The target is a late embryogenesis abundant protein from Enterobacterales.

Target sequence: MNAFKTLFLSALLVSTGVLADSSTHTGSLKNQASQQAEKISNRAEEAAHKAEHRIEEKQQQAENRLRNGGEVSTTDKVKEDAQKAWNRTKETTEKAWNRTKEAAQQAGDAVSEKVSE

Starting antibody Fv, numbered sequentially along each chain: VH: EVQLQQSGPELVKPGASVKMSCKASGYTYTNATMHWNKQSHGKSLEWIGYILSNSGATGYNHKFKGKATLTVDKSSSTAYMDVRTLTSEDSAVYYCGRFDPRPQWYWGQGTTLTVSS VL: DVLMTQTPLSLPVSLGDQASISCRSSQTLLDSDGNSYLEWYLQKPGQSPKLLIYKASNRASGVPDRFSGSGSGTDFTLKISRVEAEDLGVYYCFQSKYIPLTFGGGTKLEIK

The two are predicted to dock like this:
Amino acid sequence: MNAFKTLFLSALLVSTGVLADSSTHTGSLKNQASQQAEKISNRAEEAAHKAEHRIEEKQQQAENRLRNGGEVSTTDKVKEDAQKAWNRTKETTEKAWNRTKEAAQQAGDAVSEKVSE
Amino acid sequence: EVQLQQSGPELVKPGASVKMSCKASGYTYTNATMHWNKQSHGKSLEWIGYILSNSGATGYNHKFKGKATLTVDKSSSTAYMDVRTLTSEDSAVYYCGRFDPRPQWYWGQGTTLTVSS
Amino acid sequence: DVLMTQTPLSLPVSLGDQASISCRSSQTLLDSDGNSYLEWYLQKPGQSPKLLIYKASNRASGVPDRFSGSGSGTDFTLKISRVEAEDLGVYYCFQSKYIPLTFGGGTKLEIK
């Protein structure tokens, strides 16, 4: 994880075409590249977690149907429906929290102040 | 600061229904789940179900499906739980809870229900 | 349904002692996001439960650092490094991965 982010940060600095030799510009570009790497990582993790939830849901449904000869019991249906909606809640919560952290980091960099909590 | 204010204690007769409320305030994220839990005297808690505050979609513990009904009034930020066909076994403290994107759980102060002949 | 087993049921301590409470789940609480969906609550007499730890190891806002949570998967521990009088009450673990969401039976932390 850290090695991937470090490699990506170096590539971003080069790919932006900013080759200024100013030390103050180098610090700002490093912050921008770090922010973009974190956003990309968050989006990838969100997508992977969502996909894994869908796979687990389909597996559970298939297992329940096999156990019941192709039919679903009332108890299984209630659990499956509630579990799906709960998984959507967890996904939405992850997304909302990531957007909040990303916005706070961006605001902190713009005013040279970081919310440490 | 998220705060959950529940309706006051209820003393009712067997066979009746009761509707209790949970008003949420102090949140910045509106897409949350409101949960309900039952605690009989001297015992642990049982999870009843959740309702999505935006859509009104519900997920129930099968044990309580048909016994408890969850609704929400978005304009007043108030969740409701209706418990029907009361018996002495329904006597308990009922707690509402909110799952928020910071990902934290917040609890109301509880509503005491006493079912007595 | 996921069964949550707490041990011990009662934990007598002296003030200033370290306390350790165990919680075991019948199914893994480790989700695909790398988090274990396990919470710890303290319920003092006559009060609602108060969140101490979420996602197995994260202290909730305002919770003193003498409380720590550890474990992953199926085995979890809550530790109190120096018990204070305000820490007395019943501790519950709670799993939030699988519907229905379920609580442990409780551990009463008490003097002596």
């Amino acid at each position: 994880m850290n090695a991937f982010k470090t490699l990506f940060l170096s590539a971003l600095l080069v790919s932006t075409g900013v080759l200024a030799d100013s030390s103050t510009h180098t610090g700002s570009l490093k912050n921008q590249a770090s922010q973009q790497a974190e956003k990309i990582s968050n989006r990838a993790e969100e997508a992977a977690h969502k996909a894994e939830h869908r796979i687990e849901e389909k597996q559970q449904q298939a297992e329940n149907r096999l156990r019941n000869g192709g039919e679903v019991s009332t108890t299984d249906k209630v659990k499956e429906d509630a579990q799906k909606a709960w998984n959507r809640t967890k996904e939405t919560t992850e997304k909302a929290w990531n957007r909040t952290k990303e916005a706070a980091q961006q605001a902190g960099d713009a005013v040279s102040e970081k919310v440490s909590e | 600061e998220v705060q959950l204010q529940q309706s006051g204690p209820e003393l009712v007769k067997p066979g009746a229904s009761v509707k209790m409320s949970c008003k949420a305030s102090g949140y910045t994220y509106t897409n949350a789940t409101m949960h309900w839990n039952k605690q009989s005297h001297g015992k642990s808690l049982e999870w009843i179900g959740y309702i999505l505050s935006n859509s009104g979609a519900t997920g129930y513990n099968h044990k309580f499906k048909g016994k408890a009904t969850l609704t929400v009034d978005k304009s007043s930020s108030t969740a409701y739980m209706d418990v029907r066909t009361l018996t002495s076994e329904d006597s308990a403290v009922y707690y509402c809870g909110r799952f928020d994107p910071r990902p934290q759980w917040y609890w109301g102060q509880g509503t005491t229900l006493t079912v007595s002949s | 349904d996921v069964l949550m087993t707490q041990t011990p049921l009662s934990l007598p301590v002296s003030l200033g002692d370290q306390a350790s409470i165990s919680c075991r789940s019948s199914q893994t609480l480790l989700d695909s996001d790398g988090n274990s969906y396990l919470e710890w609550y303290l319920q003092k007499p006559g009060q609602s439960p108060k969140l101490l730890i979420y996602k197995a190891s994260n202290r909730a806002s305002g919770v003193p650092d003498r409380f720590s949570g550890s474990g992953s998967g199926t085995d979890f521990t809550l530790k109190i490094s120096r018990v204070e009088a305000e820490d007395l009450g019943v501790y519950y673990c709670f799993q939030s991965k699988y519907i229905p969401l379920t609580f442990g039976g409780g551990t009463k932390l008490e003097i002596k």

All structures and outcomes described here are computed predictions, plausible but not verified by measurement.

The first design changes light-chain tyrosine 37 to aspartate and, versus the starting antibody, is predicted to bind better. Neither residue at this CDR-L1 position makes a steady target contact. Elsewhere, heavy-chain Tyr29 and Asn31 gain packing against target Trp97 and Ala96 respectively, while heavy-chain Phe99 loses its packing against target Thr93, as does light-chain Asp33 against target His49. These exchanges do not clearly explain the gain. The design becomes the incumbent, the best so far and the basis for further substitution.

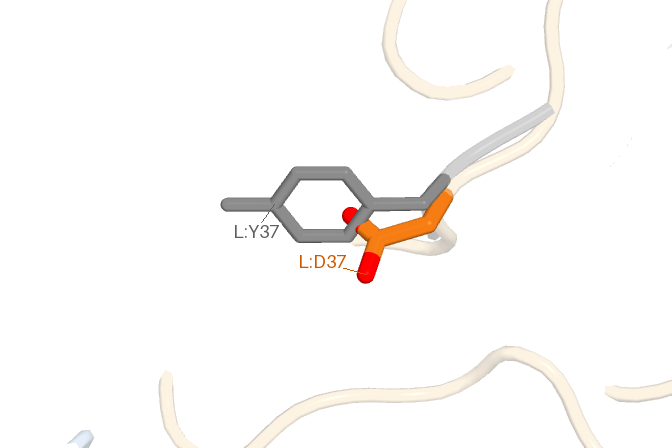
Light-chain tyrosine 37 (gray, overlaid on the new pose) to aspartate (orange), with no target residue (otherwise blue) near enough to draw. Dashes in these pictures mark polar contacts in a single prediction; the text goes by what most predictions agree on, which may be fewer bonds.

The light-chain isoleucine 99 to methionine variant is predicted to bind the target better. Both CDR-L3 residues pack against target Ala82, Gln83 and Trp86 and hydrogen-bond to Gln83 through their backbone. Light-chain Asp33 regains its packing against target His49, and light-chain Ser32 stops packing against target Glu52. An unbranched side chain may fit more easily, although the unchanged local contacts do not establish this. Methionine is carried forward.

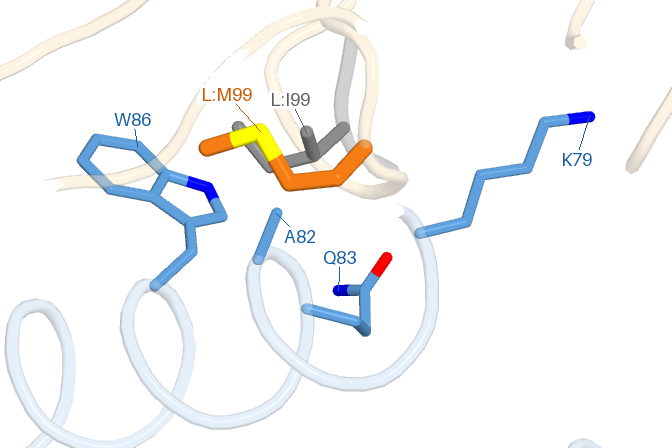
Light-chain isoleucine 99 to methionine, with target Lys79, Ala82, Gln83 and Trp86.

In terms of predicted binding, light-chain aspartate 33 to proline is an improvement over the incumbent. The CDR-L1 aspartate packs against and hydrogen-bonds to target His49, but lies near the like charge of target Glu45. Proline makes no steady contact, so relief of that repulsion may contribute. Light-chain Ser32 loses its hydrogen bonding to target Glu52, while light-chain Asp31 bonds to target His53, heavy-chain Tyr50 bonds to the target Ala82 backbone, and heavy-chain Phe99 meets target Thr89. Proline is retained.

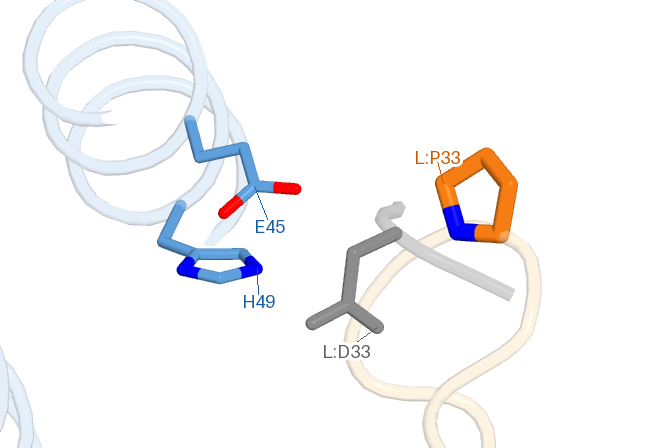
Light-chain aspartate 33 to proline, with target Glu45 and His49.

Versus the incumbent, a design changing heavy-chain tyrosine 29 to arginine is expected to bind worse. The CDR-H1 tyrosine rests against target Ala96, whereas arginine finds no steady partner. A flexible, charged side chain probably covers the alanine methyl group less well, and the substitution is dropped.

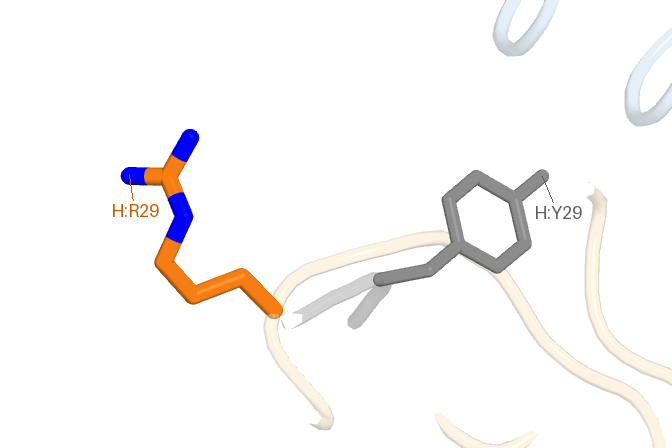
Heavy-chain tyrosine 29 to arginine, overlaid on the new pose, with no target residue near enough to draw.

The heavy-chain threonine 58 to isoleucine variant is predicted to bind the target about as well as the incumbent. Neither CDR-H2 residue engages the target steadily, so the added hydrophobic surface apparently has little to cover. Heavy-chain Lys65 gains packing against target Val78 without evident benefit, and the incumbent stands.

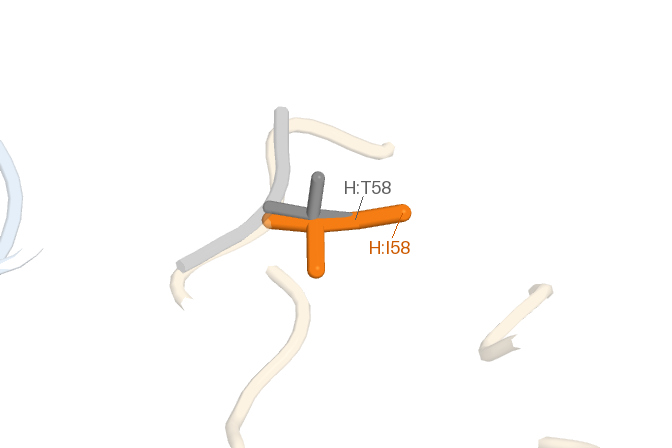
Heavy-chain threonine 58 to isoleucine, with no target residue in drawing range.

In terms of modelled binding, light-chain leucine 101 to isoleucine is a step backward. The CDR-L3 leucine packs against target Trp86, a contact its isomer does not hold. Heavy-chain Thr33 picks up that tryptophan, but heavy-chain Phe99 loses target Thr89, and heavy-chain Pro101 and Arg102 each lose an interaction with target Trp97. Side-chain shape appears to matter beyond hydrophobicity alone, and leucine stays.

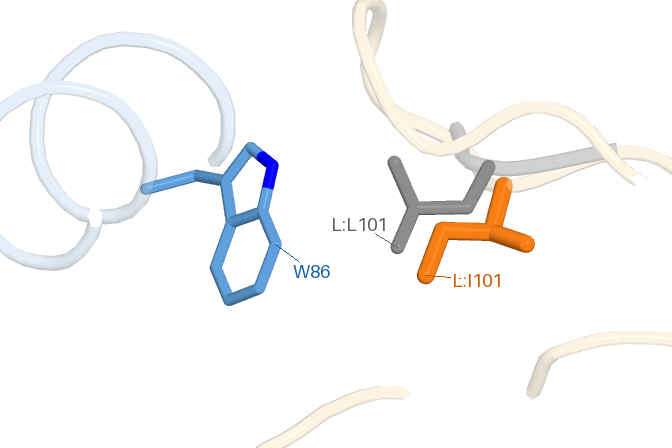
Light-chain leucine 101 to isoleucine, with target Trp86.

Versus the incumbent, a design changing light-chain tyrosine 98 to aspartate is computed to bind equally well. The CDR-L3 tyrosine only grazes target Glu56 and Gln83, and aspartate only grazes Gln83. Such marginal contact may explain why a large chemical change is tolerated. The substitution is not adopted.

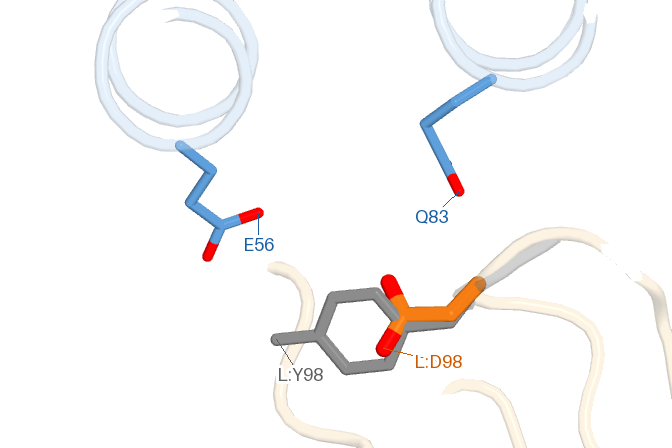
Light-chain tyrosine 98 to aspartate, with target Glu56 and Gln83.

The heavy-chain arginine 102 to leucine variant is predicted to bind the target worse. Both CDR-H3 residues lie against target Trp97, but only arginine adds a hydrogen bond through its backbone. The pose shifts: heavy-chain Leu52 replaces Thr33 against target Thr89, heavy-chain Tyr29 leaves target Ala96, and heavy-chain Tyr50 loses its bond to target Ala82. Hydrophobic contact alone seems insufficient to hold the arrangement, and arginine is kept.

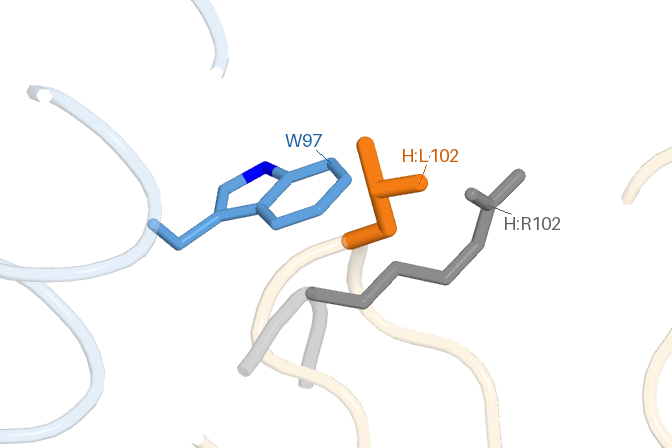
Heavy-chain arginine 102 to leucine, with target Trp97.

For predicted binding, heavy-chain proline 101 to glutamine is a step back from the incumbent. The CDR-H3 proline packs against target Thr93 and Trp97. Glutamine hydrogen-bonds to Thr93 and exchanges Trp97 for target Glu94. The pose shifts, and heavy-chain Tyr29 and Asn31 gain contacts while heavy-chain Thr33 and Tyr50 lose some of theirs. The rigid proline ring may maintain a loop shape worth more than the new bond, and it remains in place.

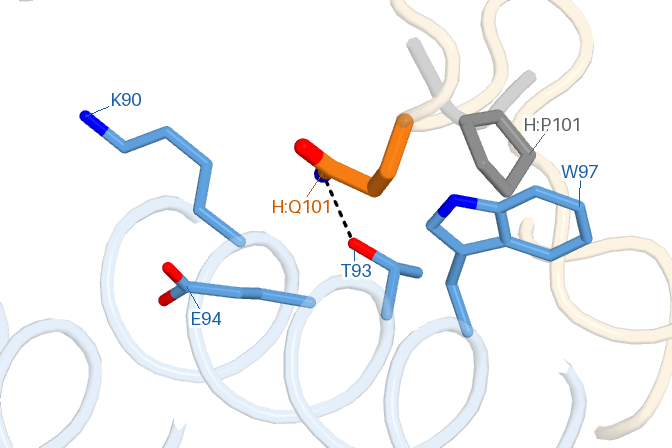
Heavy-chain proline 101 to glutamine, overlaid on the new pose, with target Lys90, Thr93, Glu94 and Trp97.

Versus the incumbent, a design changing heavy-chain aspartate 100 to glutamate is expected to bind equally well. Both CDR-H3 residues merely brush target Thr93. The charge is conserved and the extra methylene reaches no new partner, consistent with the neutral result. The incumbent is unchanged.

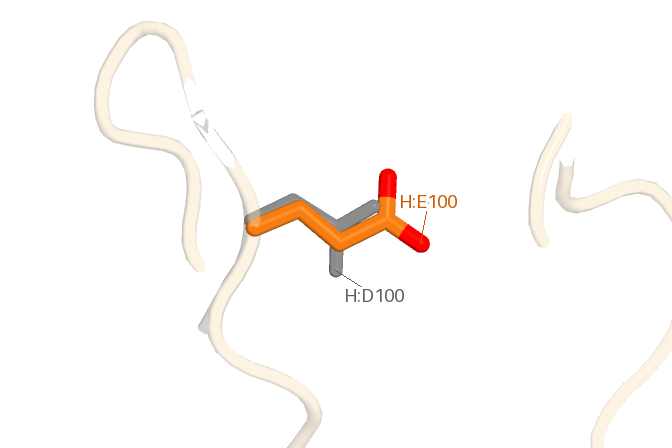
Heavy-chain aspartate 100 to glutamate, with no target residue near enough to draw.

The heavy-chain tyrosine 50 to threonine variant is predicted to bind the target far worse. The CDR-H2 tyrosine packs against target Ala85 and Trp86 and hydrogen-bonds to the backbone of target Ala82 and Trp86. Threonine keeps none of these interactions, presumably because it is too short, and CDR-H3 also loses contacts with target Thr89, Thr93 and Trp97. The substitution is discarded.

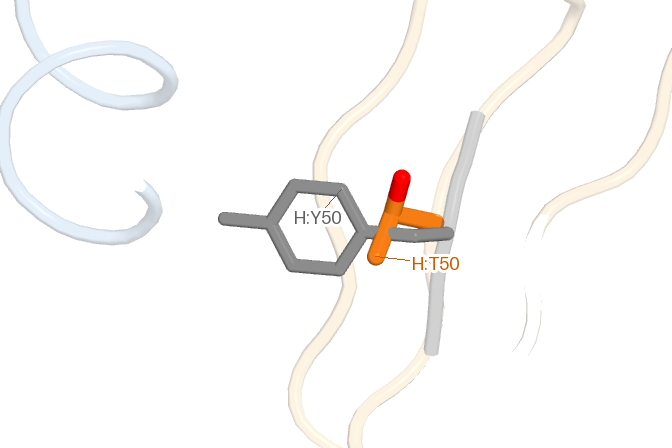
Heavy-chain tyrosine 50 to threonine, overlaid on the new pose, with no target residue in drawing range.

In terms of computed binding, light-chain leucine 101 to lysine is a large step backward. Lysine still packs against target Trp86, but probably fits poorly and brings a charge into a site suited to leucine. Heavy-chain Tyr29 and Thr33 lose target Ala96 and Thr89 respectively, and heavy-chain Tyr50 trades its hydrogen bond to target Ala82 for one to Thr89. Leucine is retained.

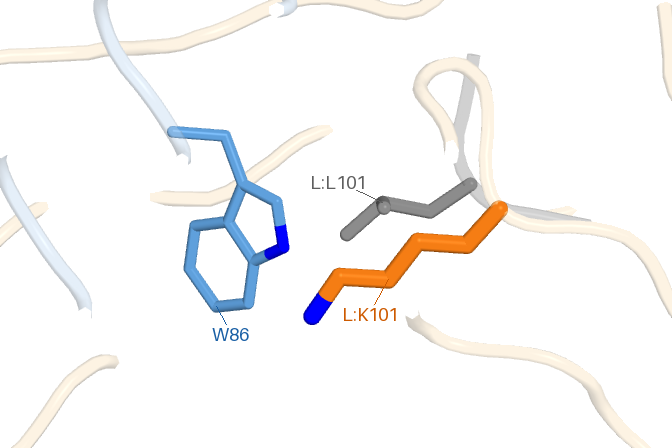
Light-chain leucine 101 to lysine, with target Trp86.

Versus the incumbent, a design changing heavy-chain tyrosine 50 to tryptophan is predicted to bind worse. Tryptophan preserves the packing against target Ala85 and Trp86 but not the hydrogen bonds to the target backbone, and CDR-H3 loses interactions with target Thr89 and Trp97. The penalty is milder than with threonine, suggesting that both the aromatic ring and the hydroxyl contribute. Tyrosine stays.

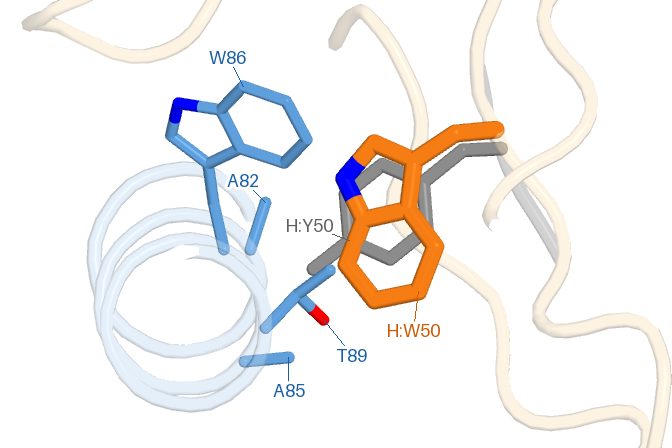
Heavy-chain tyrosine 50 to tryptophan, with target Ala82, Ala85, Trp86 and Thr89.

The heavy-chain tyrosine 29 to phenylalanine variant is expected to bind the target worse. Phenylalanine keeps the contact with target Ala96 and adds Trp97. However, heavy-chain Thr33 loses target Thr89, and heavy-chain Tyr50 loses target Ala82 and Ala85. The local contacts do not explain the decline, which may arise from these more distant losses. The substitution is not kept.

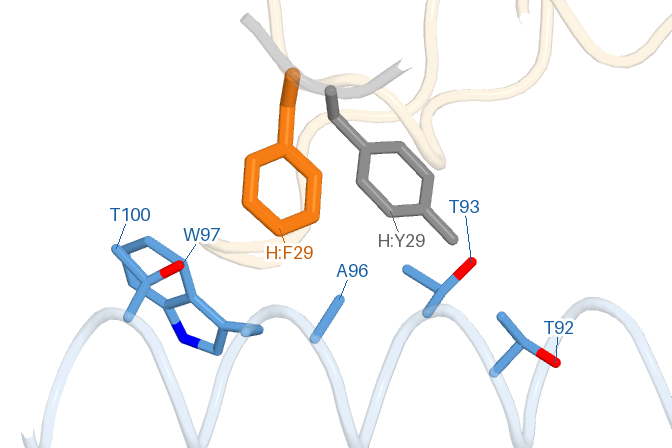
Heavy-chain tyrosine 29 to phenylalanine, with target Thr92, Thr93, Ala96, Trp97 and Thr100.

In terms of predicted binding, heavy-chain tyrosine 29 to methionine is a setback. Methionine gives up target Ala96 and only skims Trp97, while heavy-chain Thr33 and Tyr50 suffer the same losses as with phenylalanine. Arginine, phenylalanine and methionine all cost Tyr50 its bond to target Ala82, suggesting that heavy-chain Tyr29 helps seat the wider interface. The incumbent stands.

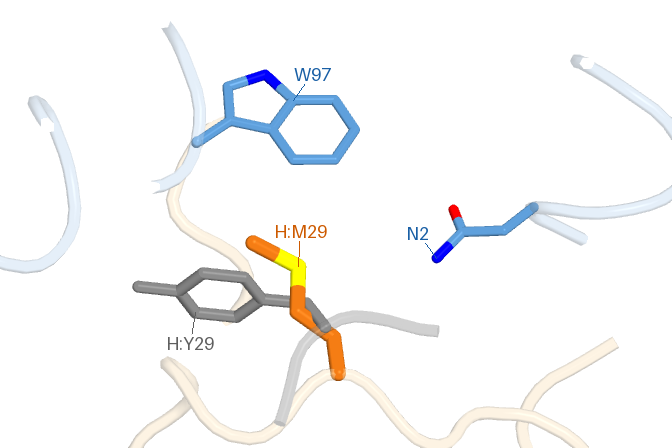
Heavy-chain tyrosine 29 to methionine, overlaid on the new pose, with target Asn2 and Trp97.

Versus the incumbent, a design changing light-chain leucine 101 to phenylalanine is predicted to bind far worse. Contact with target Trp86 persists, but heavy-chain Tyr29, Thr33 and Tyr50 lose target Ala96, Thr89 and Ala82 respectively. The bulkier ring may disturb a closely fitted site, in line with the isoleucine and lysine results. Leucine is again retained.

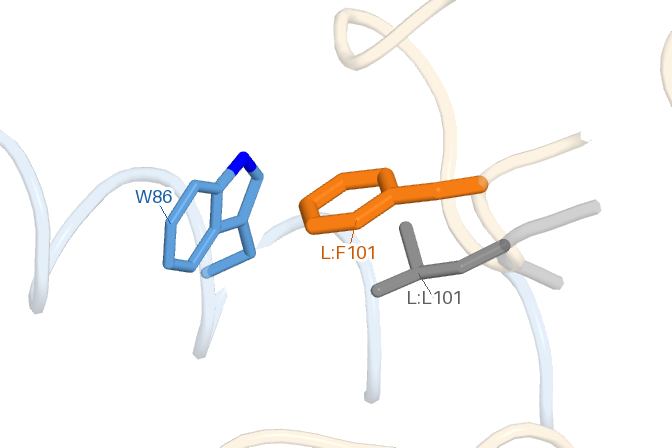
Light-chain leucine 101 to phenylalanine, with target Trp86.

The light-chain methionine 99 to serine variant is computed to bind the target about as well as the incumbent. Serine stops packing against target Gln83 but keeps the backbone hydrogen bond to it and the packing against Ala82 and Trp86. Heavy-chain Tyr50 exchanges target Ala82 and Ala85 for Thr89. Bulk thus seems unnecessary at position 99, and methionine's advantage over isoleucine may reflect the absence of branching near the backbone. Methionine remains.

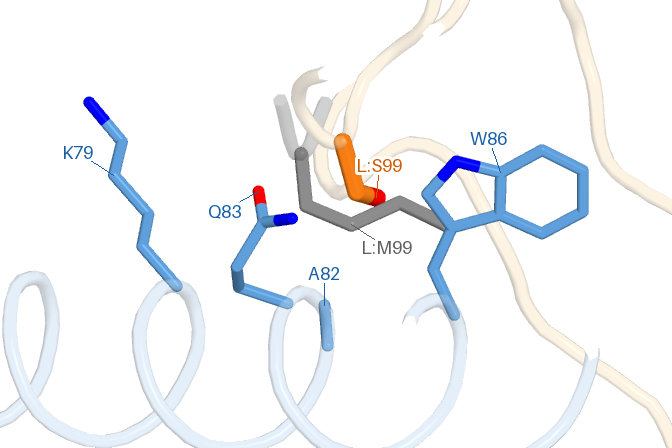
Light-chain methionine 99 to serine, with target Lys79, Ala82, Gln83 and Trp86.

The best design overall carries three light-chain substitutions: tyrosine 37 to aspartate, isoleucine 99 to methionine and aspartate 33 to proline. It is predicted to bind far better than the starting antibody, through a confidently modelled interface. In this complex, light-chain Asp37 and Asp31 both form salt bridges with target Lys90, a possible benefit of Asp37 that is not apparent when it is first introduced.

Final sequence: VH: EVQLQQSGPELVKPGASVKMSCKASGYTYTNATMHWNKQSHGKSLEWIGYILSNSGATGYNHKFKGKATLTVDKSSSTAYMDVRTLTSEDSAVYYCGRFDPRPQWYWGQGTTLTVSS VL: DVLMTQTPLSLPVSLGDQASISCRSSQTLLDSPGNSDLEWYLQKPGQSPKLLIYKASNRASGVPDRFSGSGSGTDFTLKISRVEAEDLGVYYCFQSKYMPLTFGGGTKLEIK

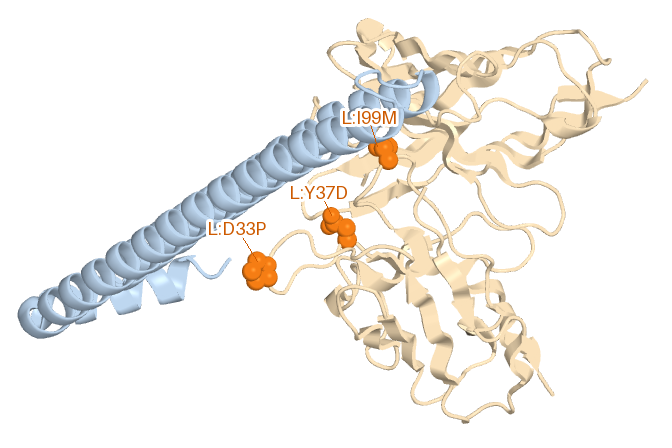
The whole final complex, with the target pale blue, the binder pale orange and the substituted side chains as orange spheres.

The predictions favor a binder that follows the helical target surface from Thr75 to Trp97 and surrounds Trp86, using heavy-chain His35, Tyr50, Phe99 and Trp105 and light-chain Ser96, Met99 and Leu101. Heavy-chain position 50 does best with tyrosine's ring and hydroxyl, and light-chain position 101 with leucine's particular nonpolar shape. Toward target Ala96 and Trp97, the preferred heavy-chain residues are tyrosine at 29, rigid proline at 101 and arginine at 102. On the light chain, the predictions favor an unbranched residue at 99, aspartate at 37 within reach of target Lys90, and proline over aspartate at 33, where the acid approaches target Glu45. Heavy-chain positions 58 and 100 and light-chain position 98 tolerate the substitutions tried without gain. The changes to avoid most are a short side chain at heavy-chain 50 and positive charge or aromatic bulk at light-chain 101, followed by substitutions that add a local contact while loosening others along the helix.